The starting design is a 64-residue minibinder that lays two helices against a mostly helical patch of a B12-binding domain-containing protein from Desulfovibrionales.

The target sequence: MNHRTEVVMNQERMPSFVGLSEMAGEHAELAREYLRLLLAAKRREASDLVVQAVESGVSVKDVYLRVFQPVLYEVGDLWQRNLVSVAQEHYCTAATQFVMSLLYPYIFSGKQAGHRFVGCCVGGELHEIGMRMVTDFFEMEGWDTYYMGANMPDEDVIRTIIDQKAGLVGISVTMTFHLHLVGRLILRIRSRPECRDVKIMVGGYPFLANHQLWRGVGAHAFAADARQAIEVAGRLLDDGRKP

The starting binder: MEEFKKQFLAEAKEVLENPEKYFDVDSEEGKEDLKFYALFVKKMLKMFPEDEEVEEVRKLADEF

Predicted structure:
């Protein structure tokens, strides 16, 4: 599957996006400057801008939700419209992943939620940054987290769930062609007695396009973004009696 | 739902008519993946109202 096709589908799945130039609210100017620096290939300046904002009191959650997310959606839109190259799109994504790594020391909270989260992606690398953001949100809420990345064999995912004693697993998918892999993984998790009480949350474009789909793959819930993932997780674990 | 249905059916038809493009049909793992894909497609088709397109894709999936 080529990269351009996946970007096109992702853009078409975000109907509420209003574009960065028209974006209002807190940190809108930070997001616009971050994008400007990335498109000018000034990674060090972009990194410094964001790190300094965090050191001045901007929360990492706000950076993820109001800077990184809108900027990457804008880059995807520009790429779809042939206003930036695939090389520029990759640069922006890679630079943002780098900045997320620089922000890692700031995501630890003093909270201890007493819960463990395992996150993985099926079907390719393009959703890694999305699941990293989700995982970091759980970390900021005091969860113990284990982020597996993409392209992990089902048995390795299951082994990790068991070894980490995870109460919640997040599975992300980008392409409808890969939905069966989500279903397969869920069936395999369910087949293990050790995973009987594990809750399964799914995310990614196909589930945004059809809200009944998460039931069809056998998940316990769907989350549209990292903020919703936290809210849904709280409900799932508070209601631990529903399979 | 109508846009998702059209996309899903077109994709499923393409894959099931050309499995060697999408699966390693000569390996045991690839054969199992293809079989599971076909079963998954049939499960998902139950979400859609019956029509000629749904039936066509179901017939293709039944071959696996």
């Amino acid at each position: 599957m080529n990269h351009r096709t996946e970007v096109v589908m992702n853009q078409e799945r975000m109907p509420s996006f209003v574009g960065l130039s028209e974006m209002a609210g807190e940190h809108a100017e930070l997001a616009r400057e971050y994008l400007r620096l990335l498109l000018a290939a000034k990674r060090r300046e972009a990194s410094d801008l964001v790190v300094q904002a965090v050191e001045s009191g901007v929360s990492v959650k706000d950076v993820y939700l109001r800077v990184f997310q809108p900027v990457l959606y804008e880059v995807g839109d520009l790429w779809q419209r042939n206003l930036v190259s695939v090389a520029q799109e990759h640069y922006c994504t890679a630079a943002t992943q780098f900045v997320m790594s620089l922000l890692y020391p700031y995501i630890f909270s003093g909270k201890q939620a007493g819960h463990r989260f395992v996150g993985c992606c099926v079907g390719g690398e393009l959703h890694e940054i999305g699941m990293r953001m989700v995982t970091d949100f759980f970390e900021m809420e005091g969860w113990d987290t284990y982020y597996m990345g993409a392209n992990m064999p089902d048995e390795d995912v299951i082994r990790t769930i068991i070894d980490q004693k995870a109460g919640l697993v997040g599975i992300s998918v980008t392409m409808t062609f890969h939905l069966h892999l989500v279903g397969r993984l869920i069936l395999r998790i369910r087949s293990r007695p050790e995973c009987r009480d594990v809750k399964i949350m799914v995310g990614g474009y196909p589930f945004l396009a059809n809200h009944q789909l998460w039931r069809g793959v056998g998940a316990h819930a769907f989350a549209a973004d990292a903020r919703q993932a936290i809210e849904v997780a709280g409900r799932l674990l508070d209601d631990g009696r529903k399979p | 739902m109508e846009e998702f249905k059209k996309q899903f059916l077109a994709e499923a038809k393409e894959v099931l008519e050309n499995p060697e493009k999408y699966f390693d049909v000569d390996s045991e793992e690839g054969k199992e993946d293809l079989k599971f894909y076909a079963l998954f497609v049939k499960k998902m088709l139950k979400m859609f109202p019956e029509d000629e397109e749904v039936e066509e894709v179901r017939k293709l999936a039944d071959e696996f």

On the binder's first helix, Phe4 rests against target Thr176, Asn210 and Leu213, while Glu11 hydrogen-bonds to target Thr176 and the backbone of Phe177. Binder Val15, Tyr22 and Tyr37 gather around that same Phe177. On the second helix, Phe36, Tyr37 and Phe40 meet target His180, Asp33 pairs with target Arg184, and Lys43, Met44 and Met47 reach the area of target Leu213 and Gly216.

Every structure and outcome here comes from computation, and none has been checked in the laboratory. Each design is made from the best one so far, which we call the template, and is compared with it.

We begin with p.Met44Leu, on the second helix, where the methionine touches target Gly216. This design is predicted to bind better, and it becomes the template. Leucine keeps that contact and adds target Leu213, while binder Phe4 picks up target Ala209. A branched, less flexible side chain probably fits this nonpolar surface more snugly.

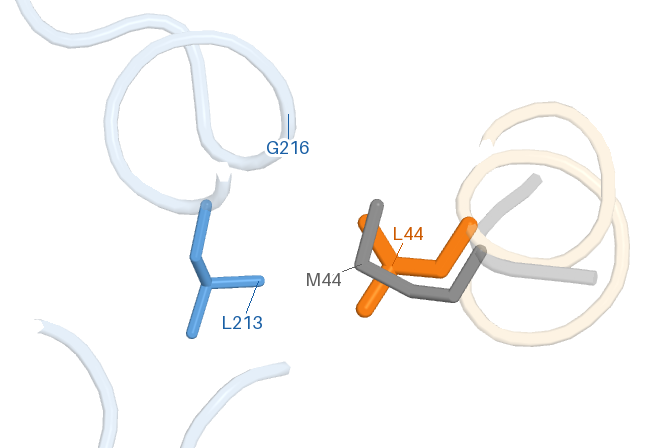
Here is p.Met44Leu beside target Leu213 and Gly216, with the old side chain in gray, the new one in orange and target residues in blue. Only one of the repeated predictions is pictured each time, with dashes for its possible hydrogen bonds; the text goes by what most predictions agree on, which may be fewer bonds.

Next comes p.Glu11Gln/p.Phe40Tyr. The glutamate hydrogen-bonds to target Thr176 and the Phe177 backbone, and the phenylalanine lies against target Leu179, His180 and Val217. Predicted affinity decreases sharply, so the template stays. No reliable bound arrangement emerges, leaving no new contacts to inspect. Losing a charged hydrogen-bond acceptor could be costly, as could burying a hydroxyl, but we cannot separate the two.

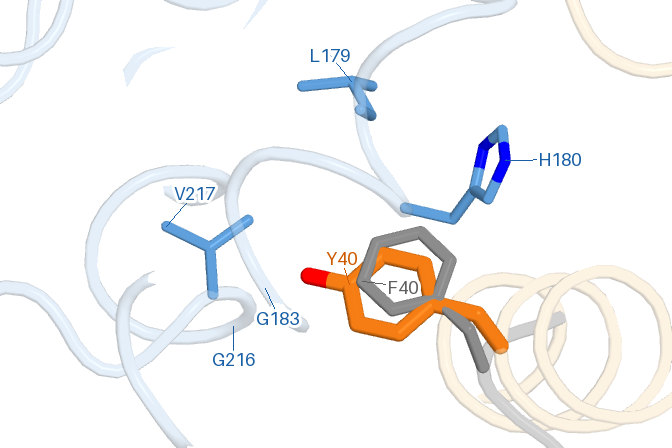
The p.Phe40Tyr mutation is shown with target Leu179, His180, Gly183, Gly216 and Val217.

In p.Met1Phe/p.Glu11Ile, the binder's first residue, which touches target Asn210, changes along with that hydrogen-bonding glutamate. The calculation strongly disfavors the pair. Phe1 still meets Asn210, and Ile11 lies against target Thr176 and Phe177, with binder Phe8 now reaching Thr176 too. An isoleucine side chain cannot form hydrogen bonds, however, and their loss is the likeliest cause.

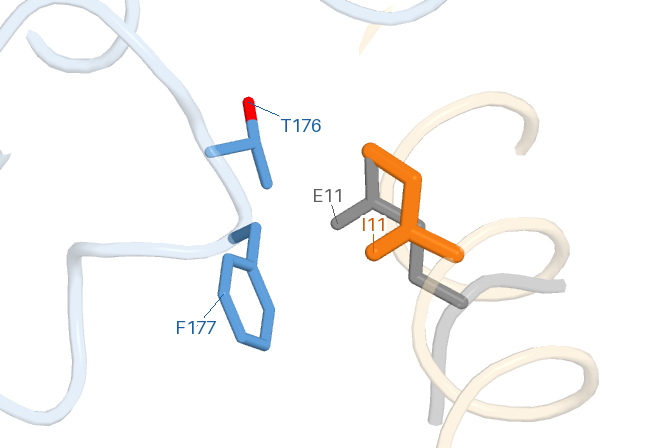
Target Thr176 and Phe177 appear next to p.Glu11Ile.

Now take p.Phe4Leu. In the template, this ring nestles among target Thr176, Leu179, Ala209, Asn210 and Leu213. The mutation is expected to reduce affinity greatly, and the binder can no longer be placed with any certainty. Leucine is hydrophobic too, so the site seems to need the size and flat face of the ring, which bridges separate stretches of the target chain.

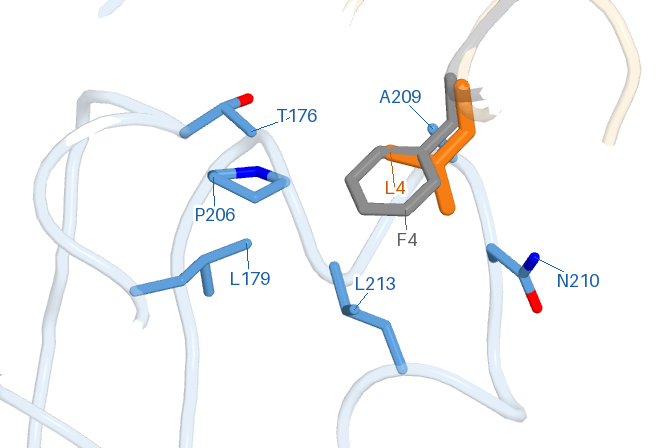
Around p.Phe4Leu are target Thr176, Leu179, Pro206, Ala209, Asn210 and Leu213.

With p.Met1Phe/p.Glu3Lys, we replace the methionine beside target Asn210 and a first-helix glutamate that has no lasting partner on the target. The design is predicted to bind much worse and yields no trustworthy complex. Both designs containing Phe1 fare poorly, but each carries a second mutation, so the cause stays open.

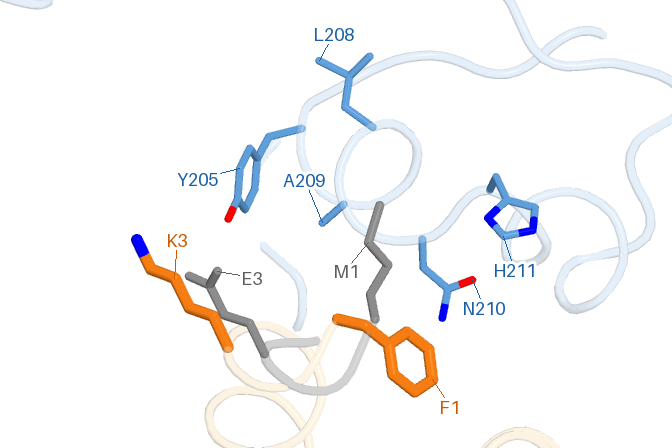
This view shows p.Met1Phe/p.Glu3Lys with target Tyr205, Leu208, Ala209, Asn210 and His211.

The design p.Glu14Asp/p.Pro49Gly alters a first-helix glutamate and a loop proline, neither in regular contact with the target. Predicted affinity increases, and both mutations join Leu44 in the template. The new residues also stay off the target, so contacts do not explain the gain. Glycine might let the loop relax, but that is conjecture.

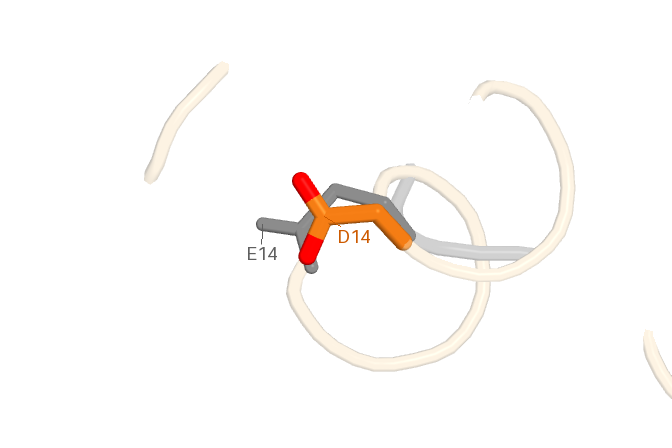
The p.Glu14Asp site is shown, with no target residue near enough to draw.

Consider p.Glu3Lys/p.Asp33Arg, which reverses two charges. Glu3 only grazes target Arg13, while Asp33 forms a salt bridge with target Arg184. This combination is disfavored by the calculation and is dropped. Lys3 just brushes target Glu12, and Arg33 puts a positive charge close to Arg184. Turning attraction into repulsion is the more plausible source of the loss.

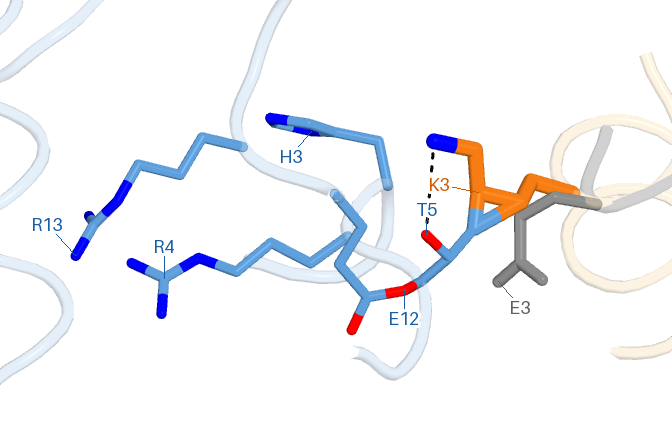
Target His3, Arg4, Thr5, Glu12 and Arg13 are drawn around the binder's p.Glu3Lys.

In p.Glu3Ser/p.Phe40Trp, the same peripheral glutamate changes together with the ring that sits on target Leu179, His180 and Val217. The result is a large decrease in predicted affinity. Ser3 has no persistent target contact. Trp40 keeps the old ring's partners and adds target Gly216, but binder Leu44 loses its own contact with Gly216. The larger ring may be crowding its neighbor, although the serine could contribute as well.

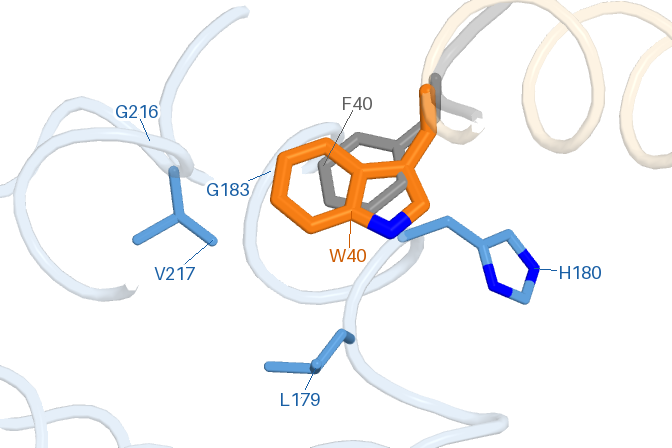
We see p.Phe40Trp against target Leu179, His180, Gly183, Gly216 and Val217.

Then we have p.Glu11Gln/p.Leu44Met. Glu11 holds target Thr176 and Phe177, and Leu44 touches target Leu213 and Gly216. Together the mutations are expected to reduce affinity substantially. Gln11 keeps the hydrogen bond to the Phe177 backbone but lets go of Thr176, and Met44 gives up Leu213. Both helices thus appear to lose some grip.

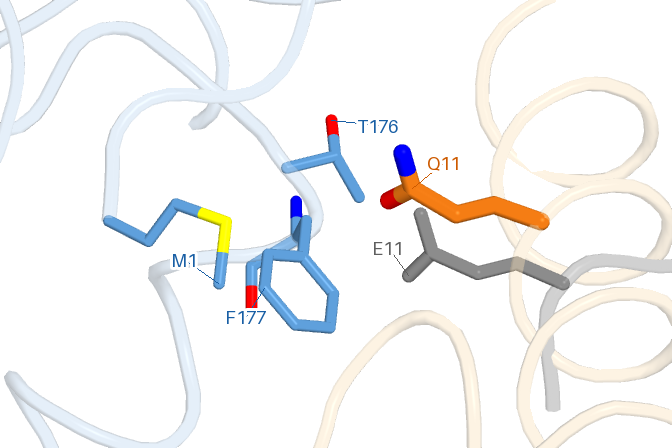
The p.Glu11Gln mutation appears with target Met1, Thr176 and Phe177.

The pairing p.Glu11Gln/p.Asp33Ala neutralizes both the glutamate at target Thr176 and Phe177 and the aspartate at target Arg184. It is predicted to bind worse, and the template is unchanged. Gln11 touches Phe177 without hydrogen-bonding, Ala33 does not engage the target, and binder Phe8 comes against Thr176. The missing polar interactions probably account for the decline, in shares we cannot assign.

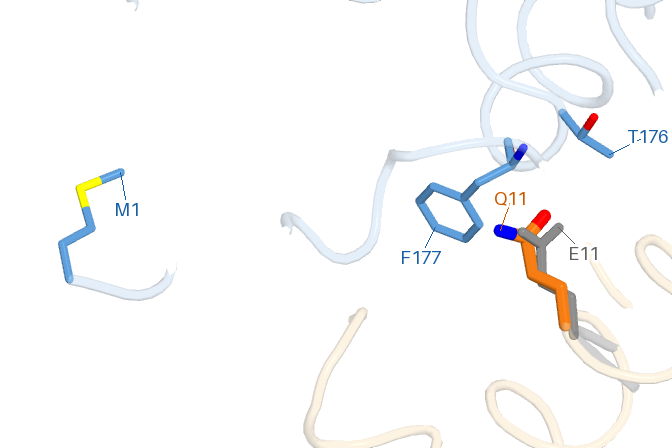
Target Met1, Thr176 and Phe177 frame p.Glu11Gln in this design.

What about p.Tyr37His, where the tyrosine leans on target Phe177 and His180? Predicted affinity decreases steeply, and no dependable binding mode is found. Histidine is smaller and more polar, so it may be unable to cover those target rings as tyrosine does.

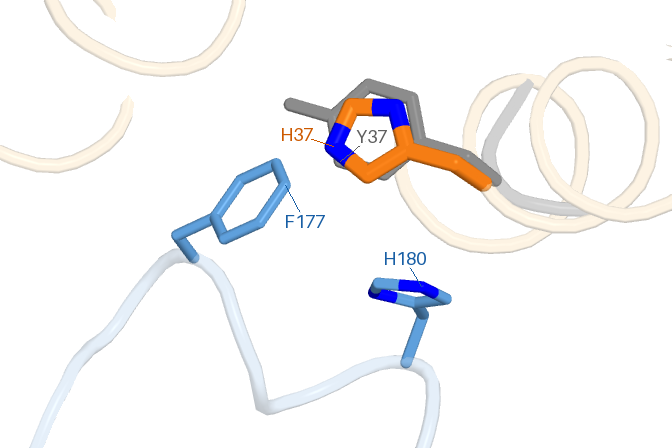
Here p.Tyr37His is drawn with target Phe177 and His180.

We turn to p.Phe8Tyr/p.Asp51Thr, on the first helix and in a loop, where neither template residue consistently touches the target. The calculation favors this design, which becomes the template. Tyr8 now rests on target Thr176, while Thr51 stays out of the interface. Meanwhile binder Lys43 loses its hydrogen bond to the target Gly216 backbone, and binder Met47 leaves target Leu213. The tyrosine contact may outweigh those losses, though removing the loop charge could also matter.

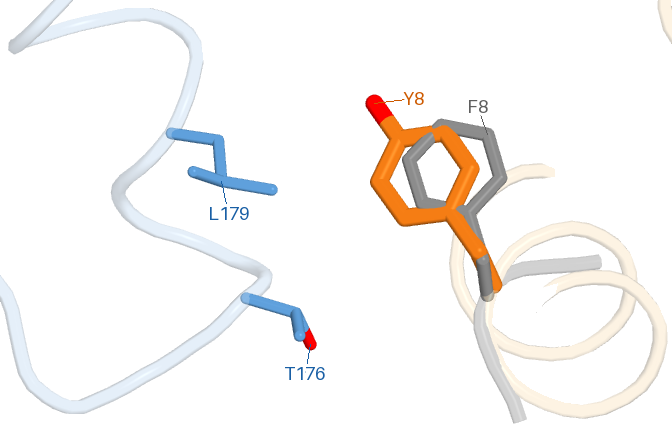
Beside p.Phe8Tyr are target Thr176 and Leu179.

The mutation p.Phe40Asn puts a small polar side chain in place of the ring on target Leu179, His180 and Val217. It is expected to reduce affinity and is not kept. Asn40 retains only His180, although binder Met47 regains target Leu213. The likely cost is the lost hydrophobic contact with Leu179 and Val217.

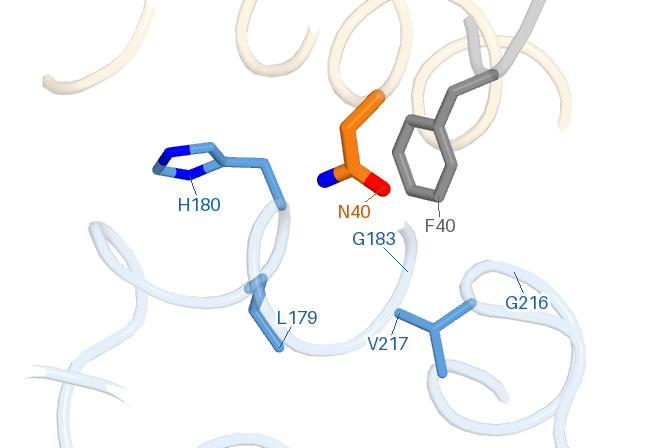
This close-up places p.Phe40Asn among target Leu179, His180, Gly183, Gly216 and Val217.

The combination p.Glu11Gln/p.Leu44Met returns, now on the template containing Tyr8. As before, Glu11 engages target Thr176 and Phe177, and Leu44 meets target Leu213 and Gly216. The design is predicted to bind far worse. This time Gln11 preserves the hydrogen bonds, though it sits less closely against Thr176, and Met44 keeps Leu213 but loses Gly216. These modest shifts explain the drop only partly; a neutral amide may simply make weaker hydrogen bonds here than a carboxylate.

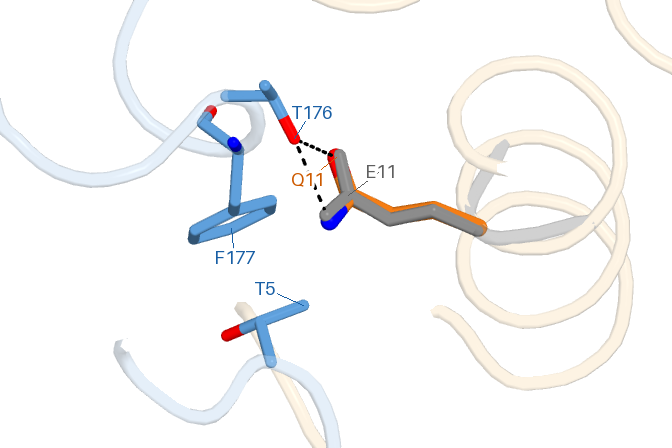
With the old binder laid onto the new pose, p.Glu11Gln is shown near target Thr5, Thr176 and Phe177.

In p.Tyr8His/p.Val15Leu, we change the tyrosine on target Thr176 and the valine on target Phe177. The pair is heavily disfavored by the calculation, and the template stands. Without a credible complex, we can only suggest that histidine covers less surface or that leucine is too bulky beside Phe177.

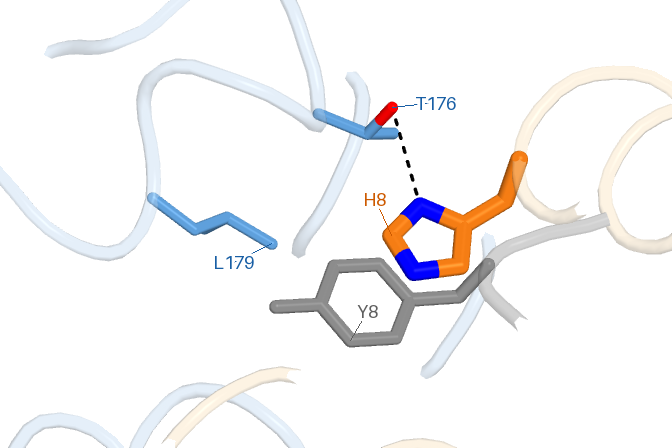
Target Thr176 and Leu179 accompany p.Tyr8His.

The best design overall is therefore p.Phe8Tyr/p.Glu14Asp/p.Met44Leu/p.Pro49Gly/p.Asp51Thr. It is predicted to bind much better than the starting design, and its interface is modelled with confidence. In it, binder Phe23 also touches target Phe177, and binder Met47 lies against target Gln212.

Its sequence: MEEFKKQYLAEAKDVLENPEKYFDVDSEEGKEDLKFYALFVKKLLKMFGETEEVEEVRKLADEF

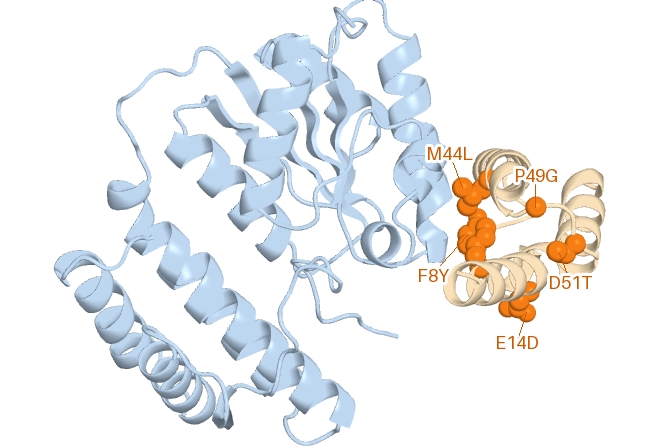
The whole final complex shows the target in pale blue and the binder in pale orange, with side chains that differ from the start as orange spheres.

So what does this target want from a binder? The predictions favor aromatic side chains at the core of the interface: Phe4 between target Thr176 and Leu213, Tyr37 across target Phe177 and His180, and Phe40 on target Leu179 and Val217. Beside them, they prefer leucine to methionine at binder position 44. Single mutations support each of these choices.

On the less direct evidence of paired mutations, the predictions also favor a glutamate at binder position 11 to hydrogen-bond with target Thr176 and the Phe177 backbone, an aspartate at 33 facing target Arg184, and a tyrosine at 8 against Thr176. They argue against shrinking the core rings and, more tentatively, against enlarging Phe40, neutralizing Glu11 or placing a positive charge opposite target Arg184.